The target is the DUF4183 domain-containing protein from the Bacillus cereus group.

Target sequence: MPLQLMKVTVNATTTVNPNLKSTKYFYITPTSVPAGTPFAINFSLFRNDNGNPVTLPIFLPTNGYANLYMNGVLQMNAILSFTSSTPTTGSVVITIPGSPDTVILSGTPIILEIVTIDSDDSTTTIQT

Starting binder, a 68-residue minibinder: GEPYYFNDGEGLPPMSPREFYLFLEAYRRFRKDGSKAARYQARHLQRILRRHARDNPELRAALEAAEQ

Backbone model:
Amino acid sequence: MPLQLMKVTVNATTTVNPNLKSTKYFYITPTSVPAGTPFAINFSLFRNDNGNPVTLPIFLPTNGYANLYMNGVLQMNAILSFTSSTPTTGSVVITIPGSPDTVILSGTPIILEIVTIDSDDSTTTIQT
Amino acid sequence: GEPYYFNDGEGLPPMSPREFYLFLEAYRRFRKDGSKAARYQARHLQRILRRHARDNPELRAALEAAEQ
């Protein structure tokens, strides 16, 4: 009698439902900001669109990014850094390029846009 | 000091009504200041504000009042 091999056919289907979330956070510079000097904004100083305090979301490079706008103009990512990955204890640090007599004026609006992606609605169906 | 100039790019964020009025207030401040750097920053804000107000009569009226 020939030897019979038993095979299990497995079909897997995954539906991925990515959810993009973009949130903007607002700050008004209280003083003029000279080029070359690091300018730090505590996370607690950002406000949401209603003017209320916020907790900034934590993101990883694989599931989020940040954009910085100064006077409504998107900035190079290189001028922006974060001192902490926790939502309550860190700062956004901005270092403007140029000579020290170059300035962003007091009262300049700053927008930090944080974009995150998750897939919490994804499903996998296995059929045998 | 010299005004900070960092691009002539096009990366405009979507603008909520509250963002619009935040920028409009900054425009008023810089226009009242009148310094070289302030006029430069006001001009950039004005371009953004005009683009977002183009098809909204309420926002356009608010911008025109601030430009007086």

Nothing here was measured: the structures and the effects on binding all came from computational prediction.

## Mutant 1: Y4I and I48N

For Y4I with I48N, predicted binding to the target was much lower. The binder's loop residue Y4 had hydrogen-bonded to target Q75 and V103 and lain against I96, P97, T102 and I104, while I48 in helix 2 rested on target G72. The mutant could not be placed reliably. Losing the tyrosine ring or putting a polar amide at a nonpolar contact could each explain that.

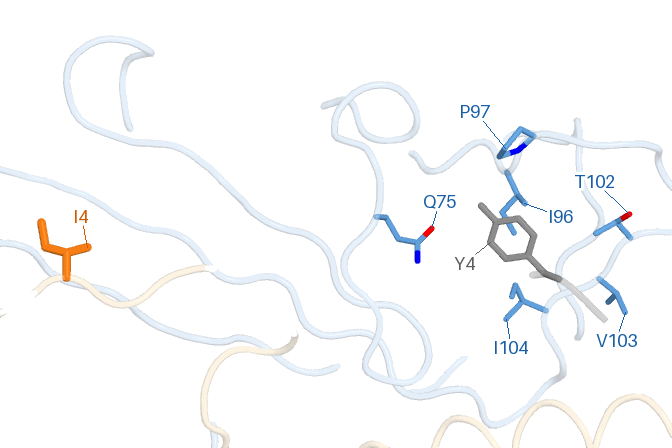
Y4I laid onto the earlier pose near target Q75, I96, P97 and I104, with the old side chain gray, the new one orange and target residues blue. Only one of the repeated predictions is pictured each time, with dashes for its possible hydrogen bonds; only those that persist from model to model count as bonds in the text.

## Mutant 2: A26L and A38G

The A26L/A38G mutant's modelled grip was far looser than that of the starting design. A26 in helix 1 had sat against target P109, and A38 in helix 2 only grazed target L105. No dependable pose emerged. Leucine may have been too large for the space beside P109, and glycine tends to destabilize helices.

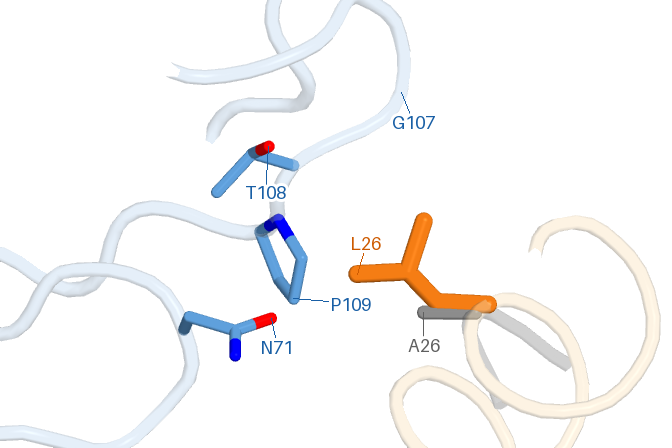
A26L laid onto the earlier pose, with target N71, G107, T108 and P109.

## Mutant 3: G11P and F23M

Together, G11P and F23M disfavored binding in the prediction. The ring of F23 in helix 1 had covered target G72, P109 and I111, whereas methionine reached N71 and P109. The new loop proline just brushed target G72. Binder E10 and H44 picked up contacts, but hydrogen bonds from S16 to target D49 and from Q41 to the target L105 backbone disappeared. A flexible chain may have covered this patch less well than a flat ring.

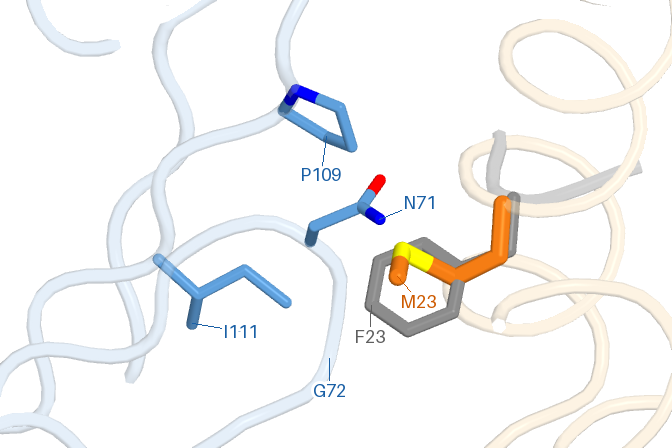
F23M with target N71, G72, P109 and I111.

## Mutant 4: R29W and L45K

With R29W and L45K applied, binding was predicted to be greatly reduced. R29 in helix 1 had hydrogen-bonded to the backbone of target G107, and L45 in helix 2 had leaned on target N71. The model found no convincing arrangement. Tryptophan lacks arginine's flexible reach, and lysine brought charge to a nonpolar position, so either could have been responsible.

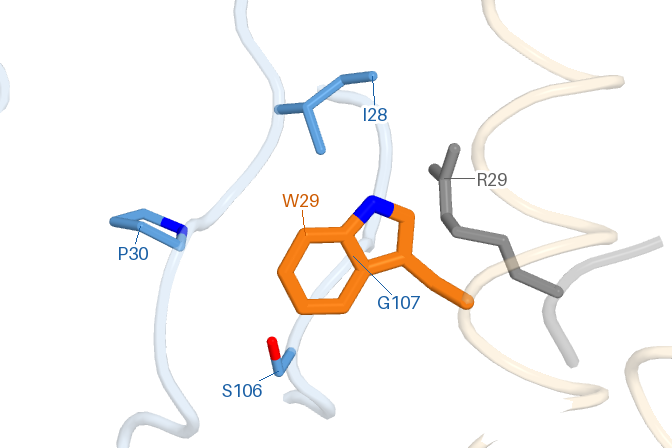
R29W with target I28, P30, S106 and G107.

## Mutant 5: R18Y and L22F

For R18Y with L22F, both in helix 1, computed binding was higher. Y18 kept the arginine's contacts with target D49 and N50 and added F26 and G51. F22 kept the leucine's contacts with target F26 and I28 and extended to Y27, P109 and I111. The larger ring thus bridged neighboring target strands, plausibly burying more hydrophobic surface, although the two mutations share the credit.

The pose shifted too. Binder E19, R29 and H44 gained contacts with target I111, I28 and V73, respectively. Binder E2 lost its backbone hydrogen bonds to target D101 and V103, and Y4 lost its bond to Q75, so those links were evidently dispensable in this pose. This became the best design so far, and both mutations were carried forward.

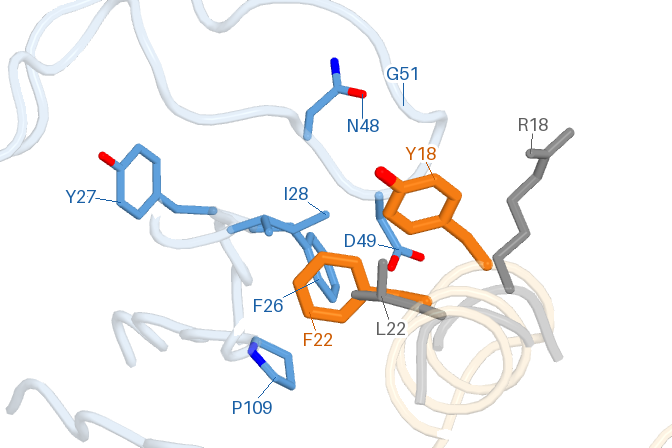
R18Y and L22F with target F26, Y27, I28, D49, G51 and P109.

## Mutant 6: Y18H and R29H

The Y18H/R29H mutant's predicted grip was about as tight as before. H18 still touched target F26 and D49, though no longer N50 or G51. H29 gave up target I28, stayed against G107 and moved its hydrogen bond to the backbone of S106. Histidine seemed to preserve the essentials, a ring at 18 and a hydrogen-bonding group at 29. The best design so far was unchanged.

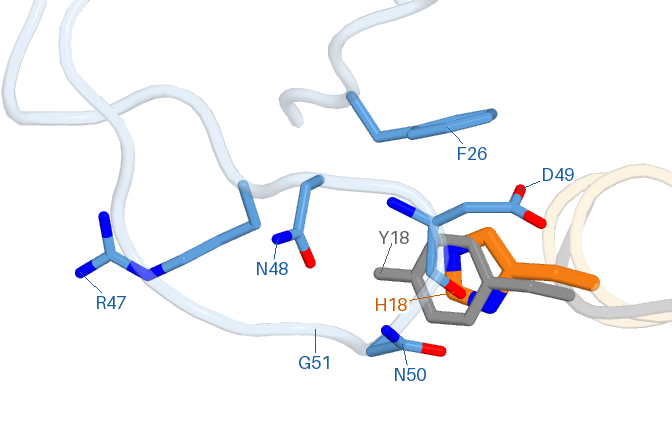
Y18H with target F26, D49, N50 and G51.

## Mutant 7: F30H and A37Y

The pair F30H and A37Y strongly disfavored modelled binding. F30 in helix 1 had lain across target L105, G107 and T108, with A37 of helix 2 also meeting L105. The mutant had no trustworthy pose. Histidine made the ring at 30 more polar, while tyrosine may have crowded a spot where a methyl group had fitted.

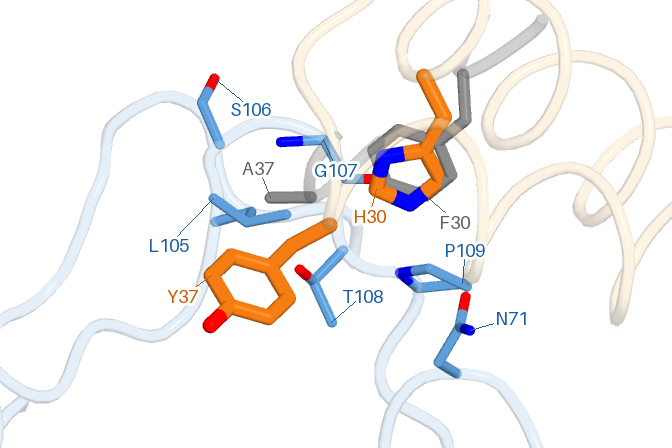
F30H and A37Y with target N71, L105, G107, T108 and P109.

## Mutant 8: F22Y and R29S

With F22Y and R29S applied, expected binding was sharply reduced. Y22 kept all the phenylalanine's contacts and added hydrogen bonds to the backbone of target Y27 and I110. S29 lost the arginine's hold on target I28 and G107. Perhaps that loss dominated, or perhaps burying a hydroxyl cost more than its bonds repaid. Either way, new hydrogen bonds did not guarantee a better design.

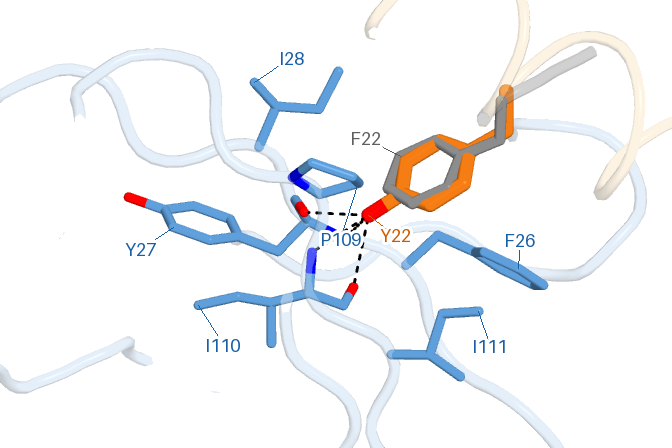
F22Y with target F26, Y27, I28, P109, I110 and I111.

## Mutant 9: Y18F and F23S

For Y18F with F23S, predicted binding was far lower, and the binder's position was too uncertain to read contacts from. Y18F only removed a hydroxyl near target D49 and N50, whereas F23S removed the whole ring covering target G72, P109 and I111. That made serine the likelier cause, though it was not tested alone.

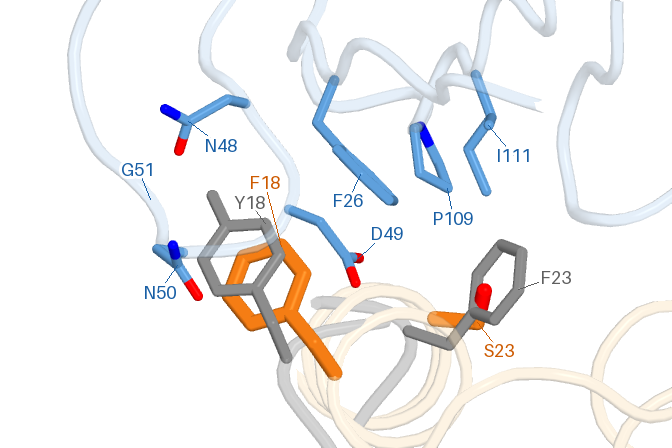
Y18F and F23S with target F26, D49, N50, P109 and I111.

## Mutant 10: Y18Q and A38E

The Y18Q/A38E mutant's computed grip was much looser than before. Q18 touched only target D49, giving up F26, N50 and G51, and E38 skimmed target L105 as alanine had. The pose shifted, restoring binder Y4's contacts with target I96, P97 and T102, but S16 and Q41 each lost a hydrogen bond and F22 left target Y27. Since histidine had been tolerated at 18, a ring may matter there, though the added charge at 38 could also have hurt.

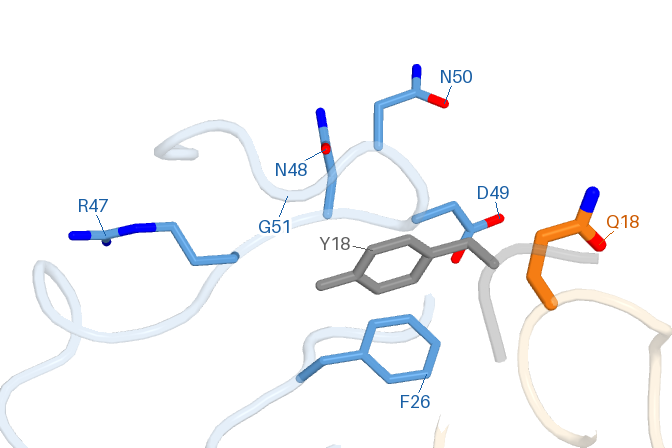
Y18Q with target F26, D49, N50 and G51.

## Mutant 11: F22I and F23V

F22I and F23V, in the middle of the binding face, heavily disfavored predicted binding. The two rings had together covered target F26, Y27, I28, G72, P109 and I111, and without them no credible complex formed in the model. Being hydrophobic was apparently not enough: isoleucine and valine are shorter, and their branching near the backbone suits helices less well.

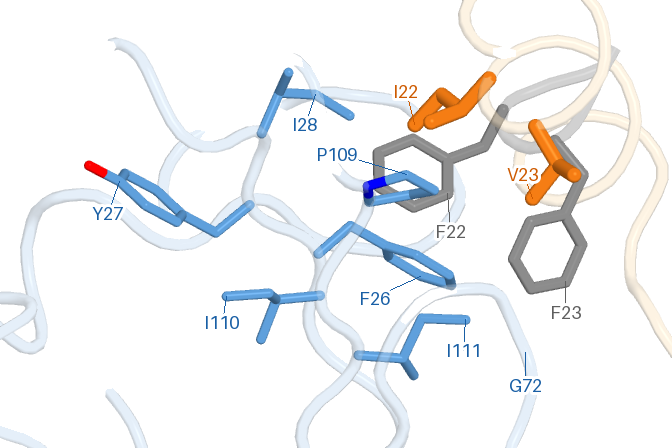
F22I and F23V with target F26, Y27, I28, G72, P109 and I111.

## Mutant 12: F22R and I48D

With F22R and I48D applied, binding was predicted to be reduced. R22 still lay along target F26 and I28 but missed Y27, P109 and I111. D48 made only glancing contact with target N71 and G72. The pose moved, and binder E2 regained its backbone bonds while S16 lost its bond to target D49. Both mutations put charge where nonpolar side chains had packed, which probably suited these surfaces poorly.

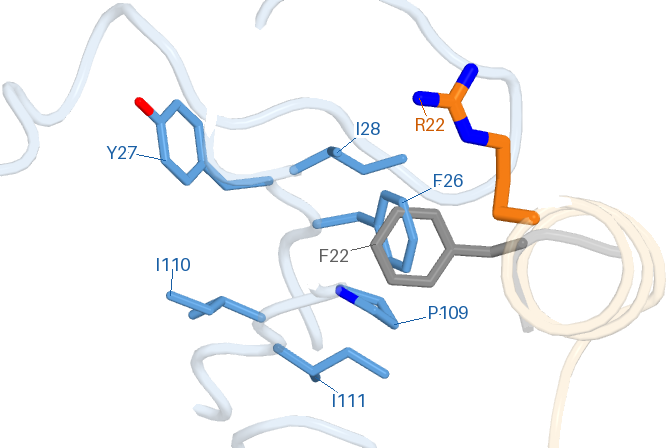
F22R with target F26, Y27, I28, P109 and I111.

## Mutant 13: F23I and I48F

For F23I with I48F, modelled binding was lower. I23 held only target P109, losing G72 and I111, and F48 reached nothing beyond the target G72 that isoleucine had already touched. Binder Q41 also lost its hydrogen bonds to target N71 and T108. A ring added at 48 apparently could not replace one removed at 23.

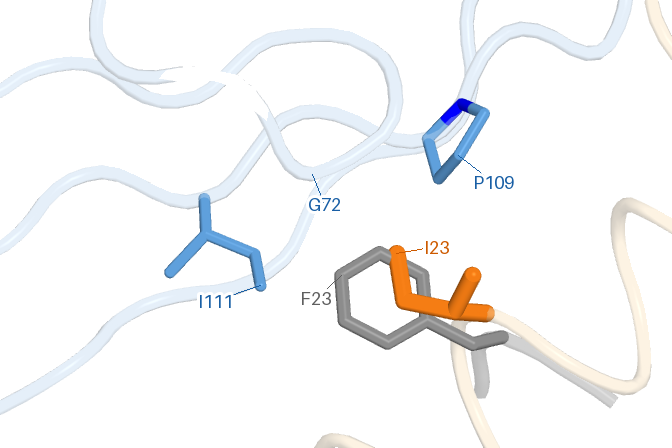
F23I with target G72, P109 and I111.

## Mutant 14: Q41H and L45S

The Q41H/L45S mutant's predicted grip was far looser than before. Q41 in helix 2 had hydrogen-bonded to target N71 and T108 and rested against L105, while L45 met N71 a turn further along. No reliable pose remained. Changing both probably undid the helix's hold around target N71.

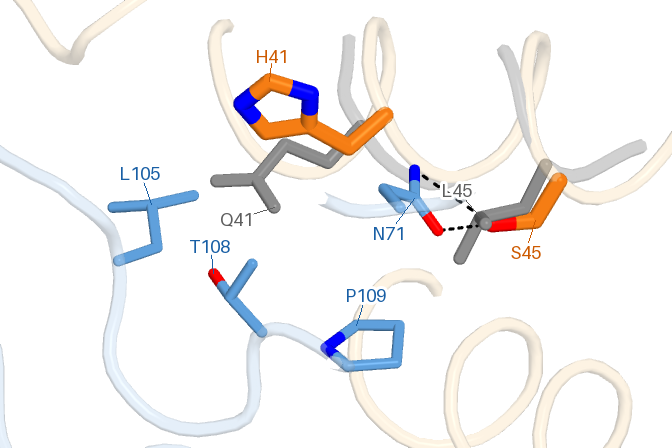
Q41H and L45S with target N71, L105, T108 and P109.

## Mutant 15: F30N and Q41H

F30N combined with Q41H disfavored binding in the model. N30 hydrogen-bonded to the backbone of target G107 but lost the ring's packing. H41 bonded to target N71 and the S106 backbone, without glutamine's bond to T108. The pose shifted, bringing binder E2 and P3 onto the target while S16, Y18 and F23 lost contacts. Histidine could evidently be accommodated at 41, which hinted that L45S had contributed to the larger drop in the previous mutant.

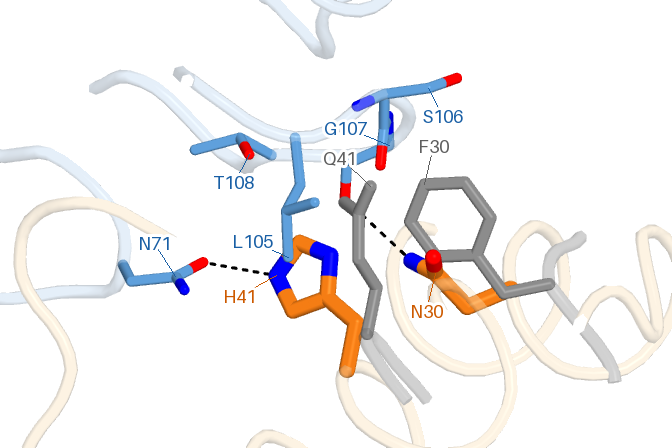
Q41H and F30N, with the old binder laid onto the new pose, near target N71, L105, S106, G107 and T108.

## Mutant 16: F6G and G11P

With F6G and G11P applied, predicted binding was enhanced. Neither loop position held a lasting target contact before or after; binder F6 had touched target M70, V73 and Q75 in the starting design but had since come away. The only new contact put binder E19 near the like-charged target D49, so the contacts did not explain the gain. Proline may have stiffened the loop, or removing an unused ring may have helped.

This became the best design so far, with both mutations carried forward. The result also pointed toward F23M as the trouble in mutant 3, although G11P had been in a different background there.

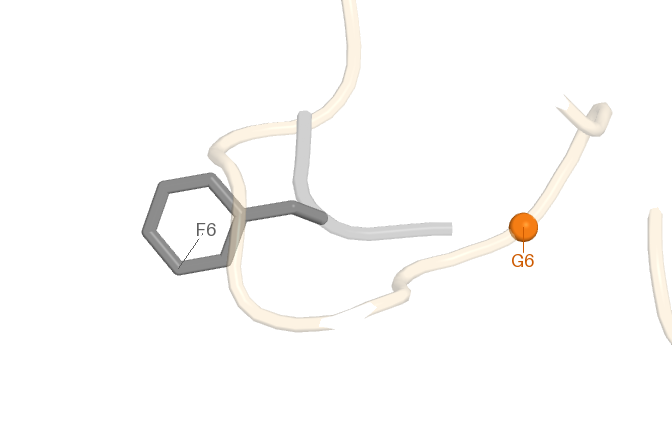
F6G, with the old binder laid onto the new pose and no target residue close enough to draw.

## Mutant 17: E10P and F30Y

For E10P with F30Y, expected binding was much lower. Loop position 10 stayed clear of the target. Y30 hydrogen-bonded to target N71 and T108 and kept L105 and P109, but no longer lay against G107 or T108. Meanwhile, binder Q41 lost its backbone bond to N71, its bond to T108 and its contact with L105. The hydroxyl seemed to compete for Q41's partners, though a second loop proline may also have done harm.

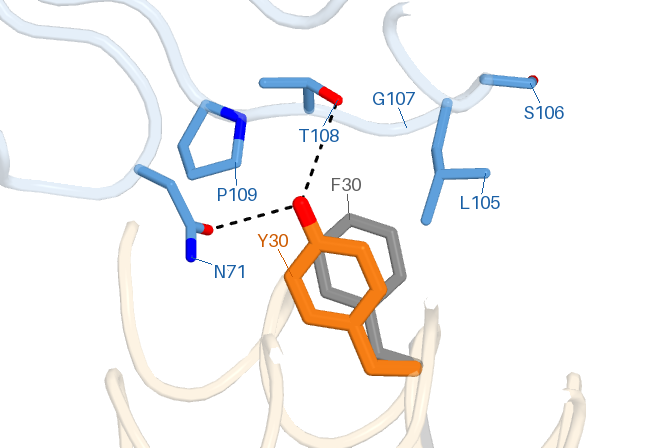
F30Y with target N71, L105, G107, T108 and P109.

## Mutant 18: P3R and F22S

The P3R/F22S mutant's modelled grip was looser than before. Binder P3 had only grazed target Y69, and arginine made no lasting contact. S22 lost everything the ring had touched, while binder R29 left target I28 and F30 left P109. The emptied hydrophobic site was the likelier cause.

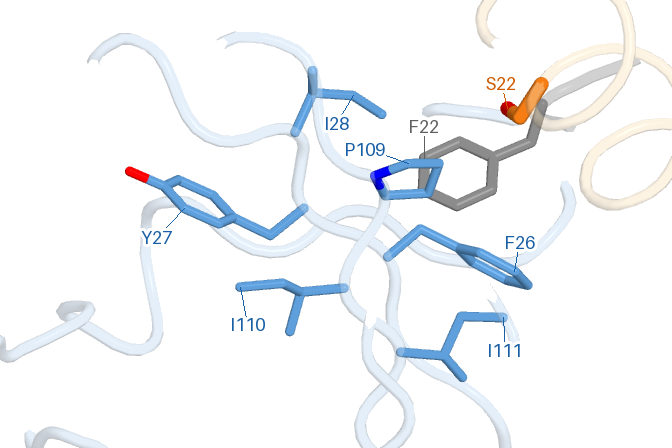
F22S with target F26, Y27, I28, P109 and I111.

## What the target wants

The best design overall was mutant 16, which carried F6G, G11P, R18Y and L22F. It had a confidently modelled interface and was predicted to bind better than the starting design.

Final sequence: GEPYYGNDGEPLPPMSPYEFYFFLEAYRRFRKDGSKAARYQARHLQRILRRHARDNPELRAALEAAEQ

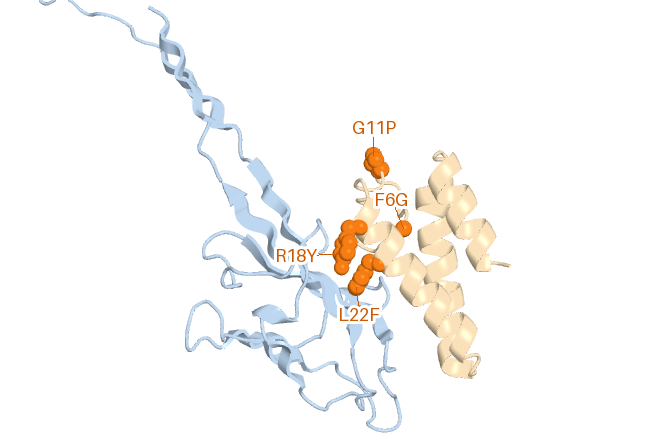
The final complex, with the target pale blue, the binder pale orange and side chains that differ from the start shown as orange spheres.

Mutations always came in pairs, so preferences at single positions are inferences. The predictions favored an aromatic face on binder helix 1: F22 bridging target F26, I28, P109 and I111, F23 covering G72, P109 and I111, and F30 lying over L105 to P109. Binder position 18 appeared to want a ring between target F26 and D49, either tyrosine or histidine.

Around that core, the predictions favored arginine or histidine at binder position 29 to bond with the target backbone, and Q41 to bond with target N71 and T108. The best design also kept small alanines at 26 and 37, nonpolar L45 and I48 against target N71 and G72, a hydrogen bond from S16 to target D49, and a salt bridge from E19 to target K24. Its N-terminal loop did better with G6 and P11, though neither held the target.

The predictions argued against smaller or charged replacements for the central phenylalanines, bulk at 26 or 37, and polar side chains at 45 or 48. They also disfavored both mutants with tyrosine at 22 or 30, so adding a hydroxyl to those rings looks like a poor trade even when it makes new hydrogen bonds.